An arginine on a helix of the target, an SRPBCC family protein from an unclassified Pseudomonas, sat near the middle of the site, across from the target's exposed first strand. The starting design was a 64-residue minibinder. Every structure and binding outcome here came from computational prediction, and nothing was measured in an assay.

Target sequence: MLEQSVAEIYIEAPINAVYDYATQPEHWPQWHPTSLRADVGDGGTPASDVQFVEVVDLMGVELTLNHRVVLDERPLAFATQFTSSKGQGSVRYDLHHQGTGTLFKRTLTYELNEPLPKLNVRMRDISAQAMANLQRRVEALRGA

Starting design: DDDFSRRFRDGDRNVIRVRVTFIITRRGPDGRLVTTRIRSNFVFYRDDDGDPVLFSVTDRVTVN

Predicted structure:
Amino acid sequence: MLEQSVAEIYIEAPINAVYDYATQPEHWPQWHPTSLRADVGDGGTPASDVQFVEVVDLMGVELTLNHRVVLDERPLAFATQFTSSKGQGSVRYDLHHQGTGTLFKRTLTYELNEPLPKLNVRMRDISAQAMANLQRRVEALRGA
Amino acid sequence: DDDFSRRFRDGDRNVIRVRVTFIITRRGPDGRLVTTRIRSNFVFYRDDDGDPVLFSVTDRVTVN
């Protein structure tokens, strides 16, 4: 079973600022509710083919995601593919200029080894909260 | 659909709008692929600390 979550938000900040904040995996715990930590050697935004580890809390269970960057077209697009003990997937960011700000789109695609009841409802709500948190974080850094 | 983009132009800066489209593809009983699409519009307000607080969710479901 394949599931996809596409989340979209407008952020009142320049596209480079949105890209640079959102694509640094060590920032993910600051805005994405499931992300506990990510370890990128040099910090910053990892380039294509770089691999890194993220630890997430999925419904009370810690899960290690092994990411590989597959796209790094600053400031417009960023993507990883990941594997874990419970499944595999990808995350993709797409950014577009909009007026004085940025439209930000996050696409999470995943396939679980075993179905998890109610995960789709949880992931929908988590995705929405992540977008609202991201907007708050980026706009606060730029105009606070 | 550009409704999402147009709504932020209303100038209401205390309202945060998020659109989530959740897509589930699975094989139905007859062996054909069935896609369920759930489009949800979330509205958050910013509290006194600036934190997003969920106000409403509106869902639209399509099955193909």

The binder's first strand paired with the target's through backbone hydrogen bonds to target L2, Q4, V6 and E8. Its other strands covered the target helix, where that arginine, R124, met binder S40, F42 and D59. All changes below were made in the binder, and the starting design served as the initial running best.

In trial 1, swapping R9Q into the running best did not appreciably alter predicted binding. Neither arginine nor glutamine at this position in the binder's helix touched the target steadily, so the lost charge had no evident partner to miss. The change was not kept.

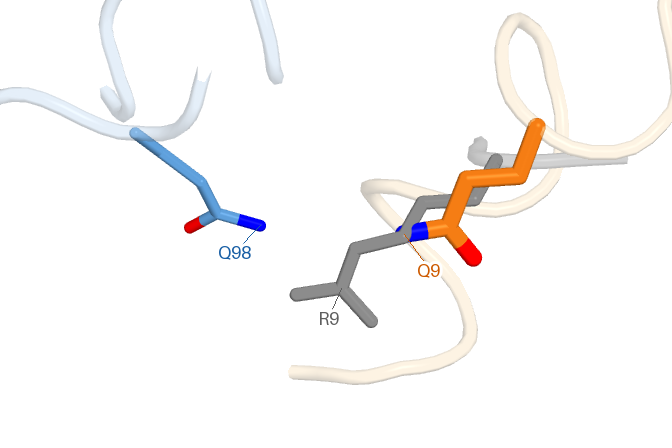
R9Q near target Q98, with the old side chain in gray, the new one in orange and the target's residues in blue. Dashes in these pictures mark polar contacts in a single prediction; the text goes by what most predictions agree on, which may be fewer bonds.

In trial 2, I16E+T25E+R46K+D49E was classed as reducing predicted affinity and was dropped. On the first strand, E16 hydrogen-bonded to target Q135 but gave up the isoleucine's packing on target A132. On the second, K46 only grazed target Q135 and E139, where arginine had made a hydrogen bond and a salt bridge. E25 and E49 kept their backbone bonds. Lost nonpolar cover or lysine's more limited hydrogen bonding could each have contributed.

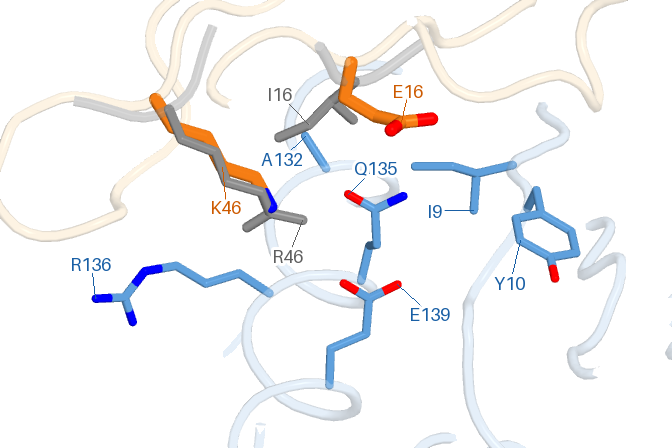
I16E and R46K with target A132, Q135 and E139.

In trial 3, computed affinity after R17K+I24K+R26K+F44D stood far below that of the running best. F44, on the second strand, had covered target A128, Q129 and A132, whereas D44 made no lasting contact. K24 retained target M1 but lost E3 and N120, K26 hardly reached M1, and K17 stayed peripheral. Binder R19 also lost its salt bridge to target E8. Putting charges in place of two hydrophobic packing residues was the likeliest cause, and the set was discarded.

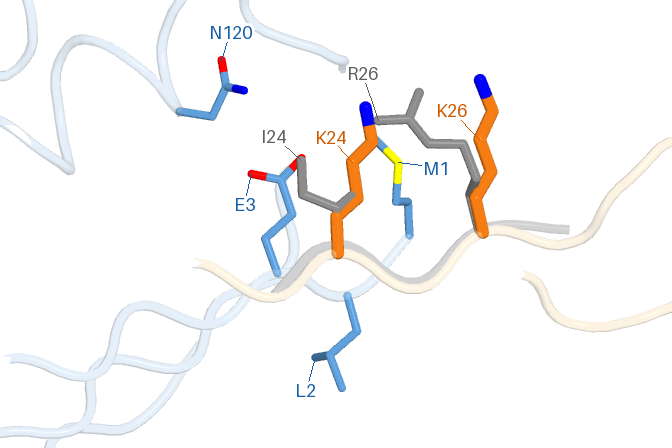
I24K and R26K with target M1, E3 and N120.

In trial 4, F8W+I16Y+T21Y+R26W produced weaker modelled binding and was set aside. Y16 added packing on target I9, Y21 and W26 preserved the earlier contacts, and W8 stayed off the target. Elsewhere, binder F4 lost target E8 and L103, and the R19 salt bridge disappeared. The added bulk may have displaced neighbouring parts of the binder.

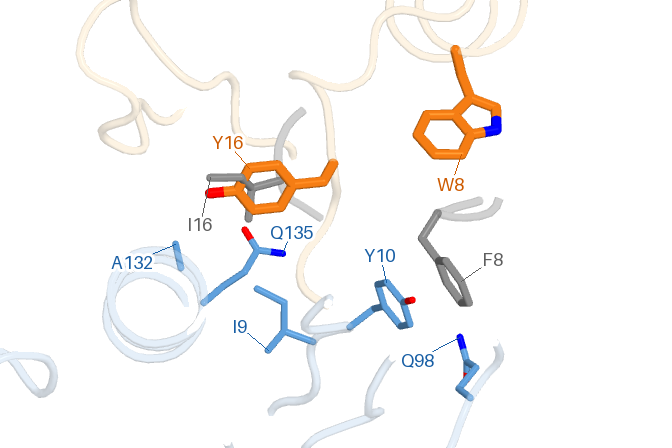
I16Y and F8W with target I9, Y10, A132 and Q135.

In trial 5, G50N was predicted to be neutral for binding and was not adopted. This third-strand position bonded to target R136 through its backbone, which asparagine did as glycine had. Binder F4 slipped off target L103 and binder F22 off target M123, without apparent cost.

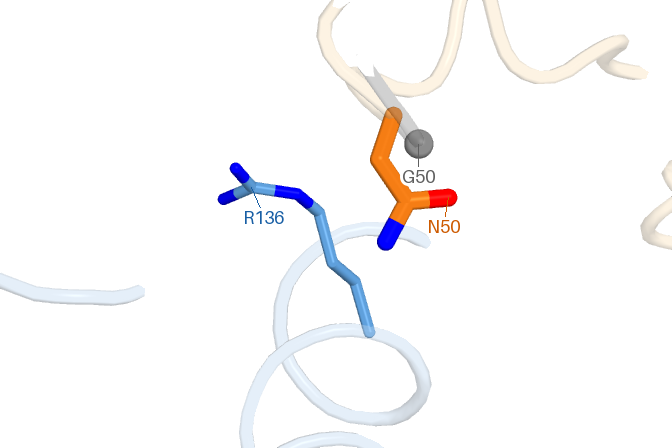
G50N beside target R136.

In trial 6, introducing F4W+V18F+R46Y+D51Q sharply impaired predicted binding. W4 lost the helix residue's hold on target E8, I9 and L103. Y46 and Q51 gave up salt bridges to target E139 and R136, respectively. F18 added contact with target A132, but its neighbour R19 lost both its backbone bond and its salt bridge to target E8. The large ring may have pried the paired strands apart, though the missing charges could also explain the drop. None of it was kept.

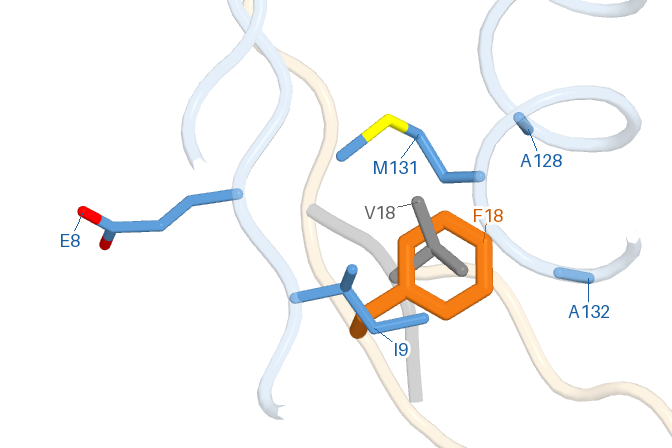
V18F among target I9, A128, M131 and A132.

In trial 7, F4W+S5N+I23F+F44I was classed as lowering computed affinity and was dropped. W4 again had no stable contact, binder N5 remained marginal, and F23 met target Q4 as isoleucine had. I44 only brushed target A128 and A132, suggesting that a short, branched side chain reached the helix poorly. The R19 salt bridge was lost too.

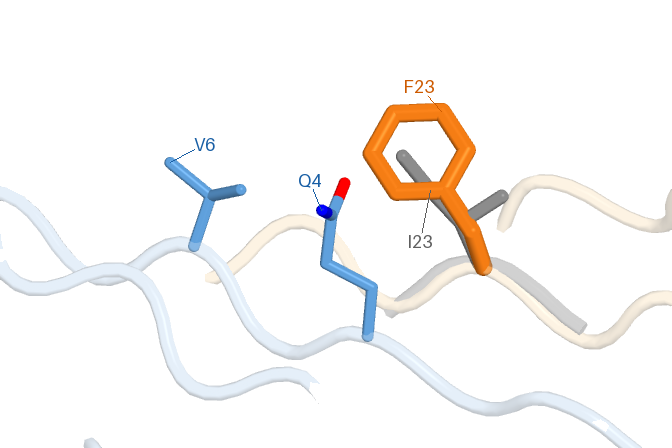
I23F with target Q4 and V6.

In trial 8, predicted affinity after F8Y+F22L+I23S+T25G stood about level with the running best, which was retained. L22 held only target N120 from phenylalanine's broad patch, and S23 stopped packing on target Q4, while Y8 picked up target Y10. S23 and G25 kept the strand pairing. Either the backbone bonds mattered more than this packing, or the new contact offset the losses.

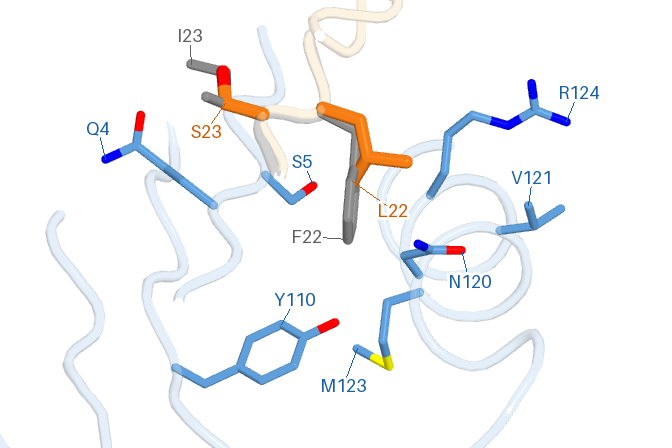
F22L and I23S with target Q4, S5, N120 and M123.

In trial 9, R9K left modelled binding essentially unaltered and was not kept. Lysine, like glutamine earlier, found no steady partner on the target. Binder I24 lost its packing on target N120 with no clear effect.

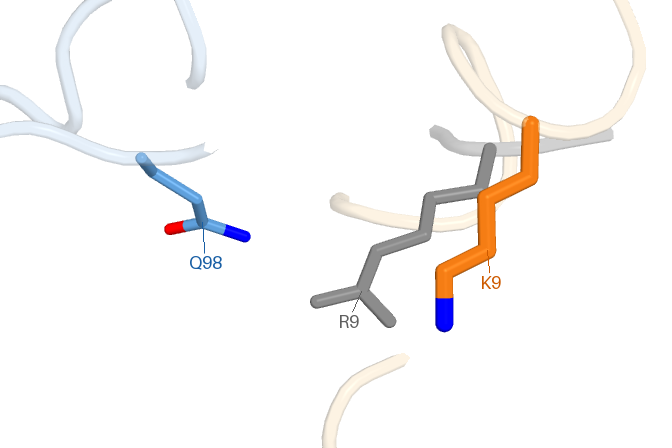
R9K near target Q98.

In trial 10, F8V+I16R+I24F+F42D was predicted to be strongly detrimental and was discarded. The binder could not be placed on the target with confidence, so no new contacts could be read. F42 had lain on target R124, D125 and A128, and I16 on target A132 and Q135. Charging both positions plausibly spoiled the helix-facing surface, especially with an aspartate near target D125, but neither change was tested alone.

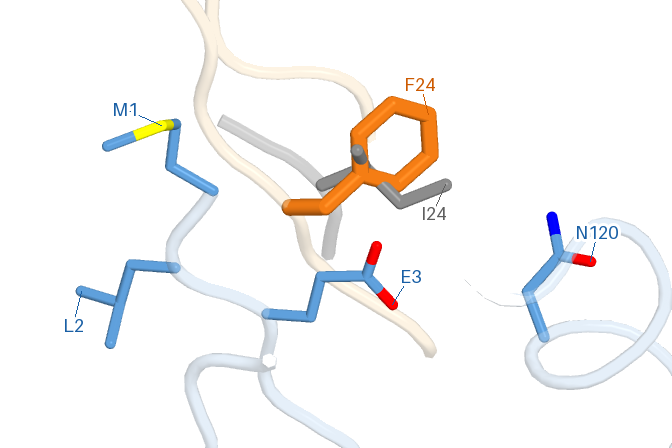
I24F with target M1, E3 and N120.

In trial 11, placing R13D in the running best made little difference to computed binding. This loop position had no regular target contact with either charge, and the new packing of binder F8 on target I9 brought no clear gain. Arginine stayed.

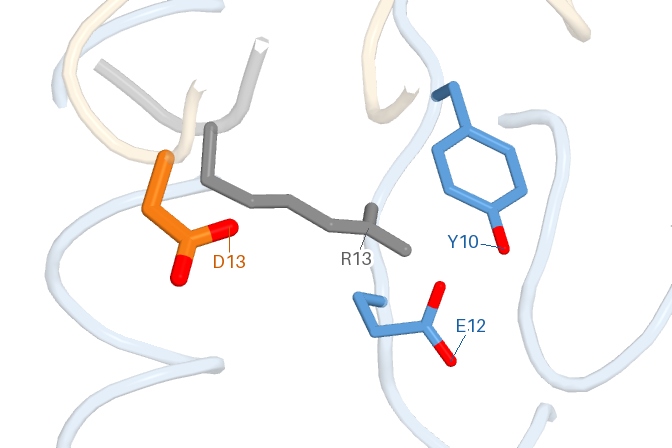
R13D near target Y10 and E12.

In trial 12, F44Y was classed as neutral for predicted affinity and was not adopted. Tyrosine preserved the ring's packing on target A128, Q129 and A132 and added a hydrogen bond to the Q129 backbone. That bond may only have repaid the hydroxyl's lost contact with water.

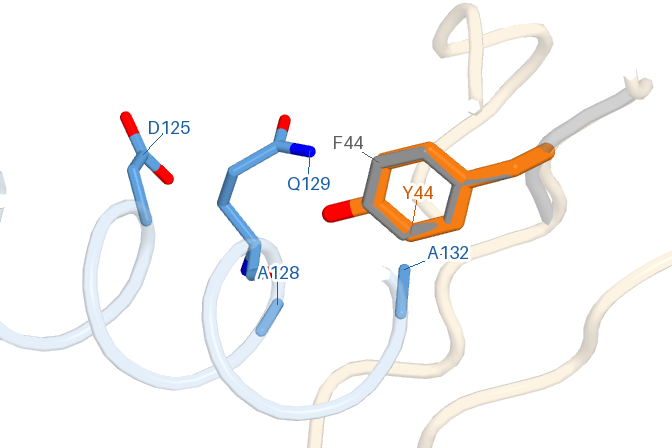
F44Y against target A128, Q129 and A132.

In trial 13, modelled affinity after V18N fell far below that of the running best, and valine was retained. V18 had nestled among target I9, A128 and M131, between strand and helix. Asparagine lost M131 and hydrogen-bonded to the A128 backbone, while binder F4 and R19 lost side-chain contacts with target E8. Burying a polar amide in this nonpolar pocket probably cost much more than the bond returned.

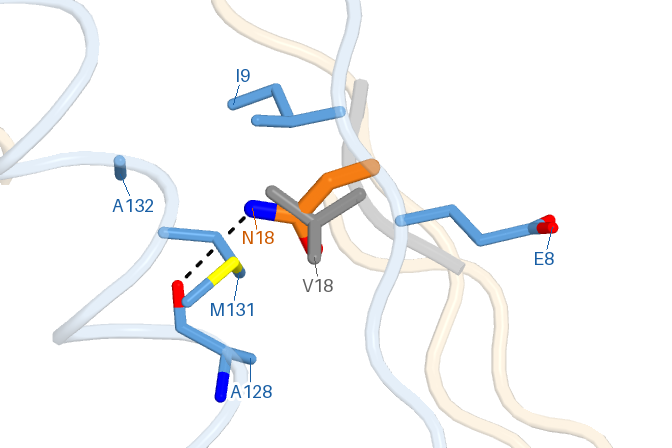
V18N among target I9, A128 and M131.

In trial 14, R17E+V18L+T25Y+F44M yielded about the same predicted binding and was not carried forward. E17 was clear of the target, M44 kept only target A128, and Y25 gained packing on target L2 and Q4 plus a hydrogen bond to Q4. As with asparagine, L18 missed target M131 and the binder's side-chain contacts with target E8 lapsed. This suggested that polarity, more than those losses, had been the problem with N18, although Y25 may have compensated here.

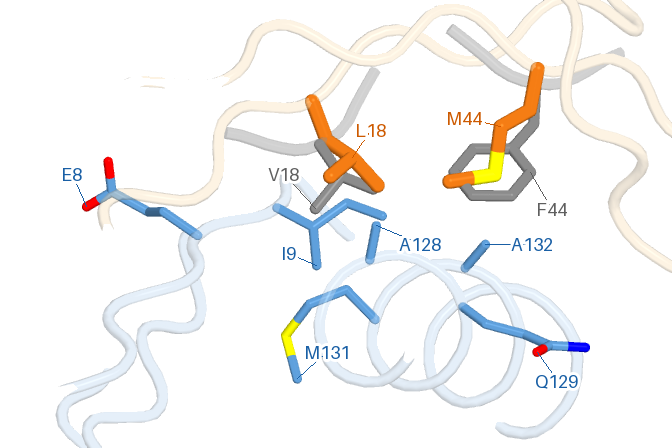
V18L and F44M with target I9, A128, M131 and A132.

In trial 15, F4W+F8L+I23T+T25I was predicted to be beneficial and became the running best. In the binder's helix, L8 reached target Y10, which F8 had not, while W4 packed only on target L103. On the first strand, I25 added packing on target L2, and T23 kept its backbone bond to target Q4 but lost the packing there. New nonpolar contacts at both ends of the target strand may have helped, but no single change could be credited.

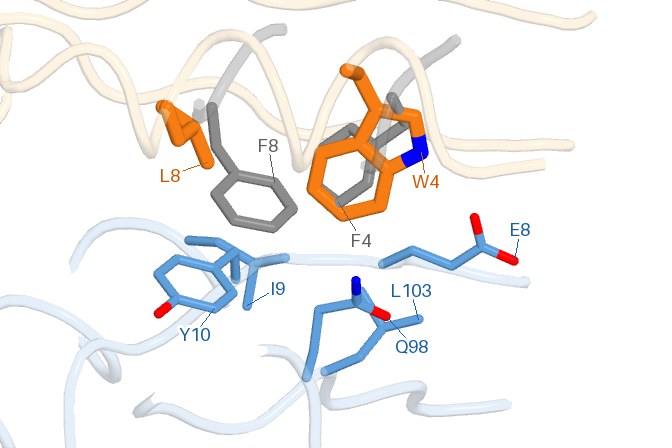
F4W and F8L with target E8, I9, Y10 and L103.

In trial 16, adding V20E to the new running best boosted predicted binding, and the change was kept. Valine had packed on target A7, R124 and A128. Glutamate kept A7 and R124, gave up A128 and hydrogen-bonded to target S5, while binder P52 gained a backbone bond to target Q129. The serine hydroxyl and the nearby positive arginine probably made this spot hospitable to an acid, although no salt bridge to E20 was seen.

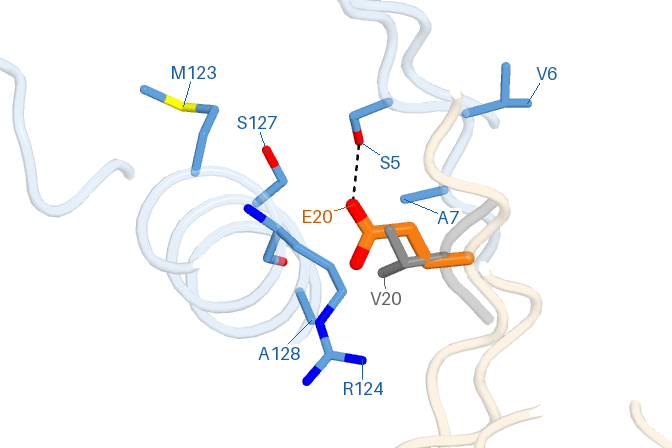
V20E with target S5, A7, R124 and A128.

The best design overall carried F4W+F8L+V20E+I23T+T25I and had a confidently modelled interface.

Final design: DDDWSRRLRDGDRNVIRVRETFTIIRRGPDGRLVTTRIRSNFVFYRDDDGDPVLFSVTDRVTVN

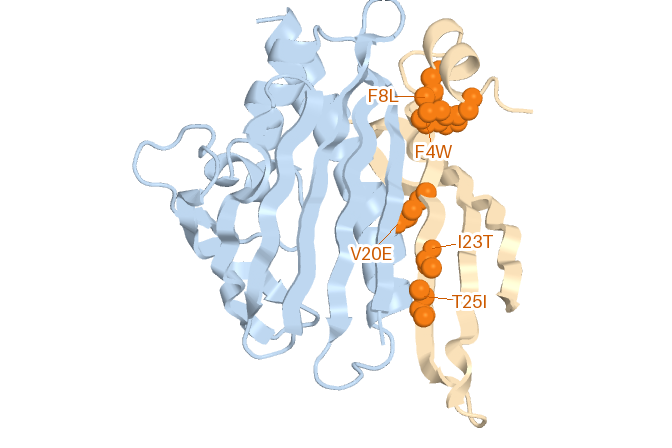
The final complex, with the target in pale blue, the binder in pale orange and the side chains that differ from the start as orange spheres.

The predictions favored a binder strand paired with the target's from L2 to E8, through the backbone of binder positions 19, 21, 23 and 25. Beside that pairing, the clearest side-chain preferences were a modest hydrophobic residue at binder 18, facing target I9, A128 and M131, and glutamate at binder 20, next to target S5 and R124.

With less certainty, since most evidence came from grouped changes, they favored isoleucine at binder 16 and 24, and aromatic rings at 42 and 44 over the target helix around A128. Nonpolar residues at binder 4, 8 and 25 covered target L103, Y10 and L2, and aspartates at 51 and 59 paired with target R136 and R124. Binder 9, 13 and 50 tolerated the substitutions tried. The predictions argued against a polar residue at 18 and, more tentatively, against charges at 16, 24, 42 or 44, several bulky additions at once, and giving up the salt bridges to the target helix.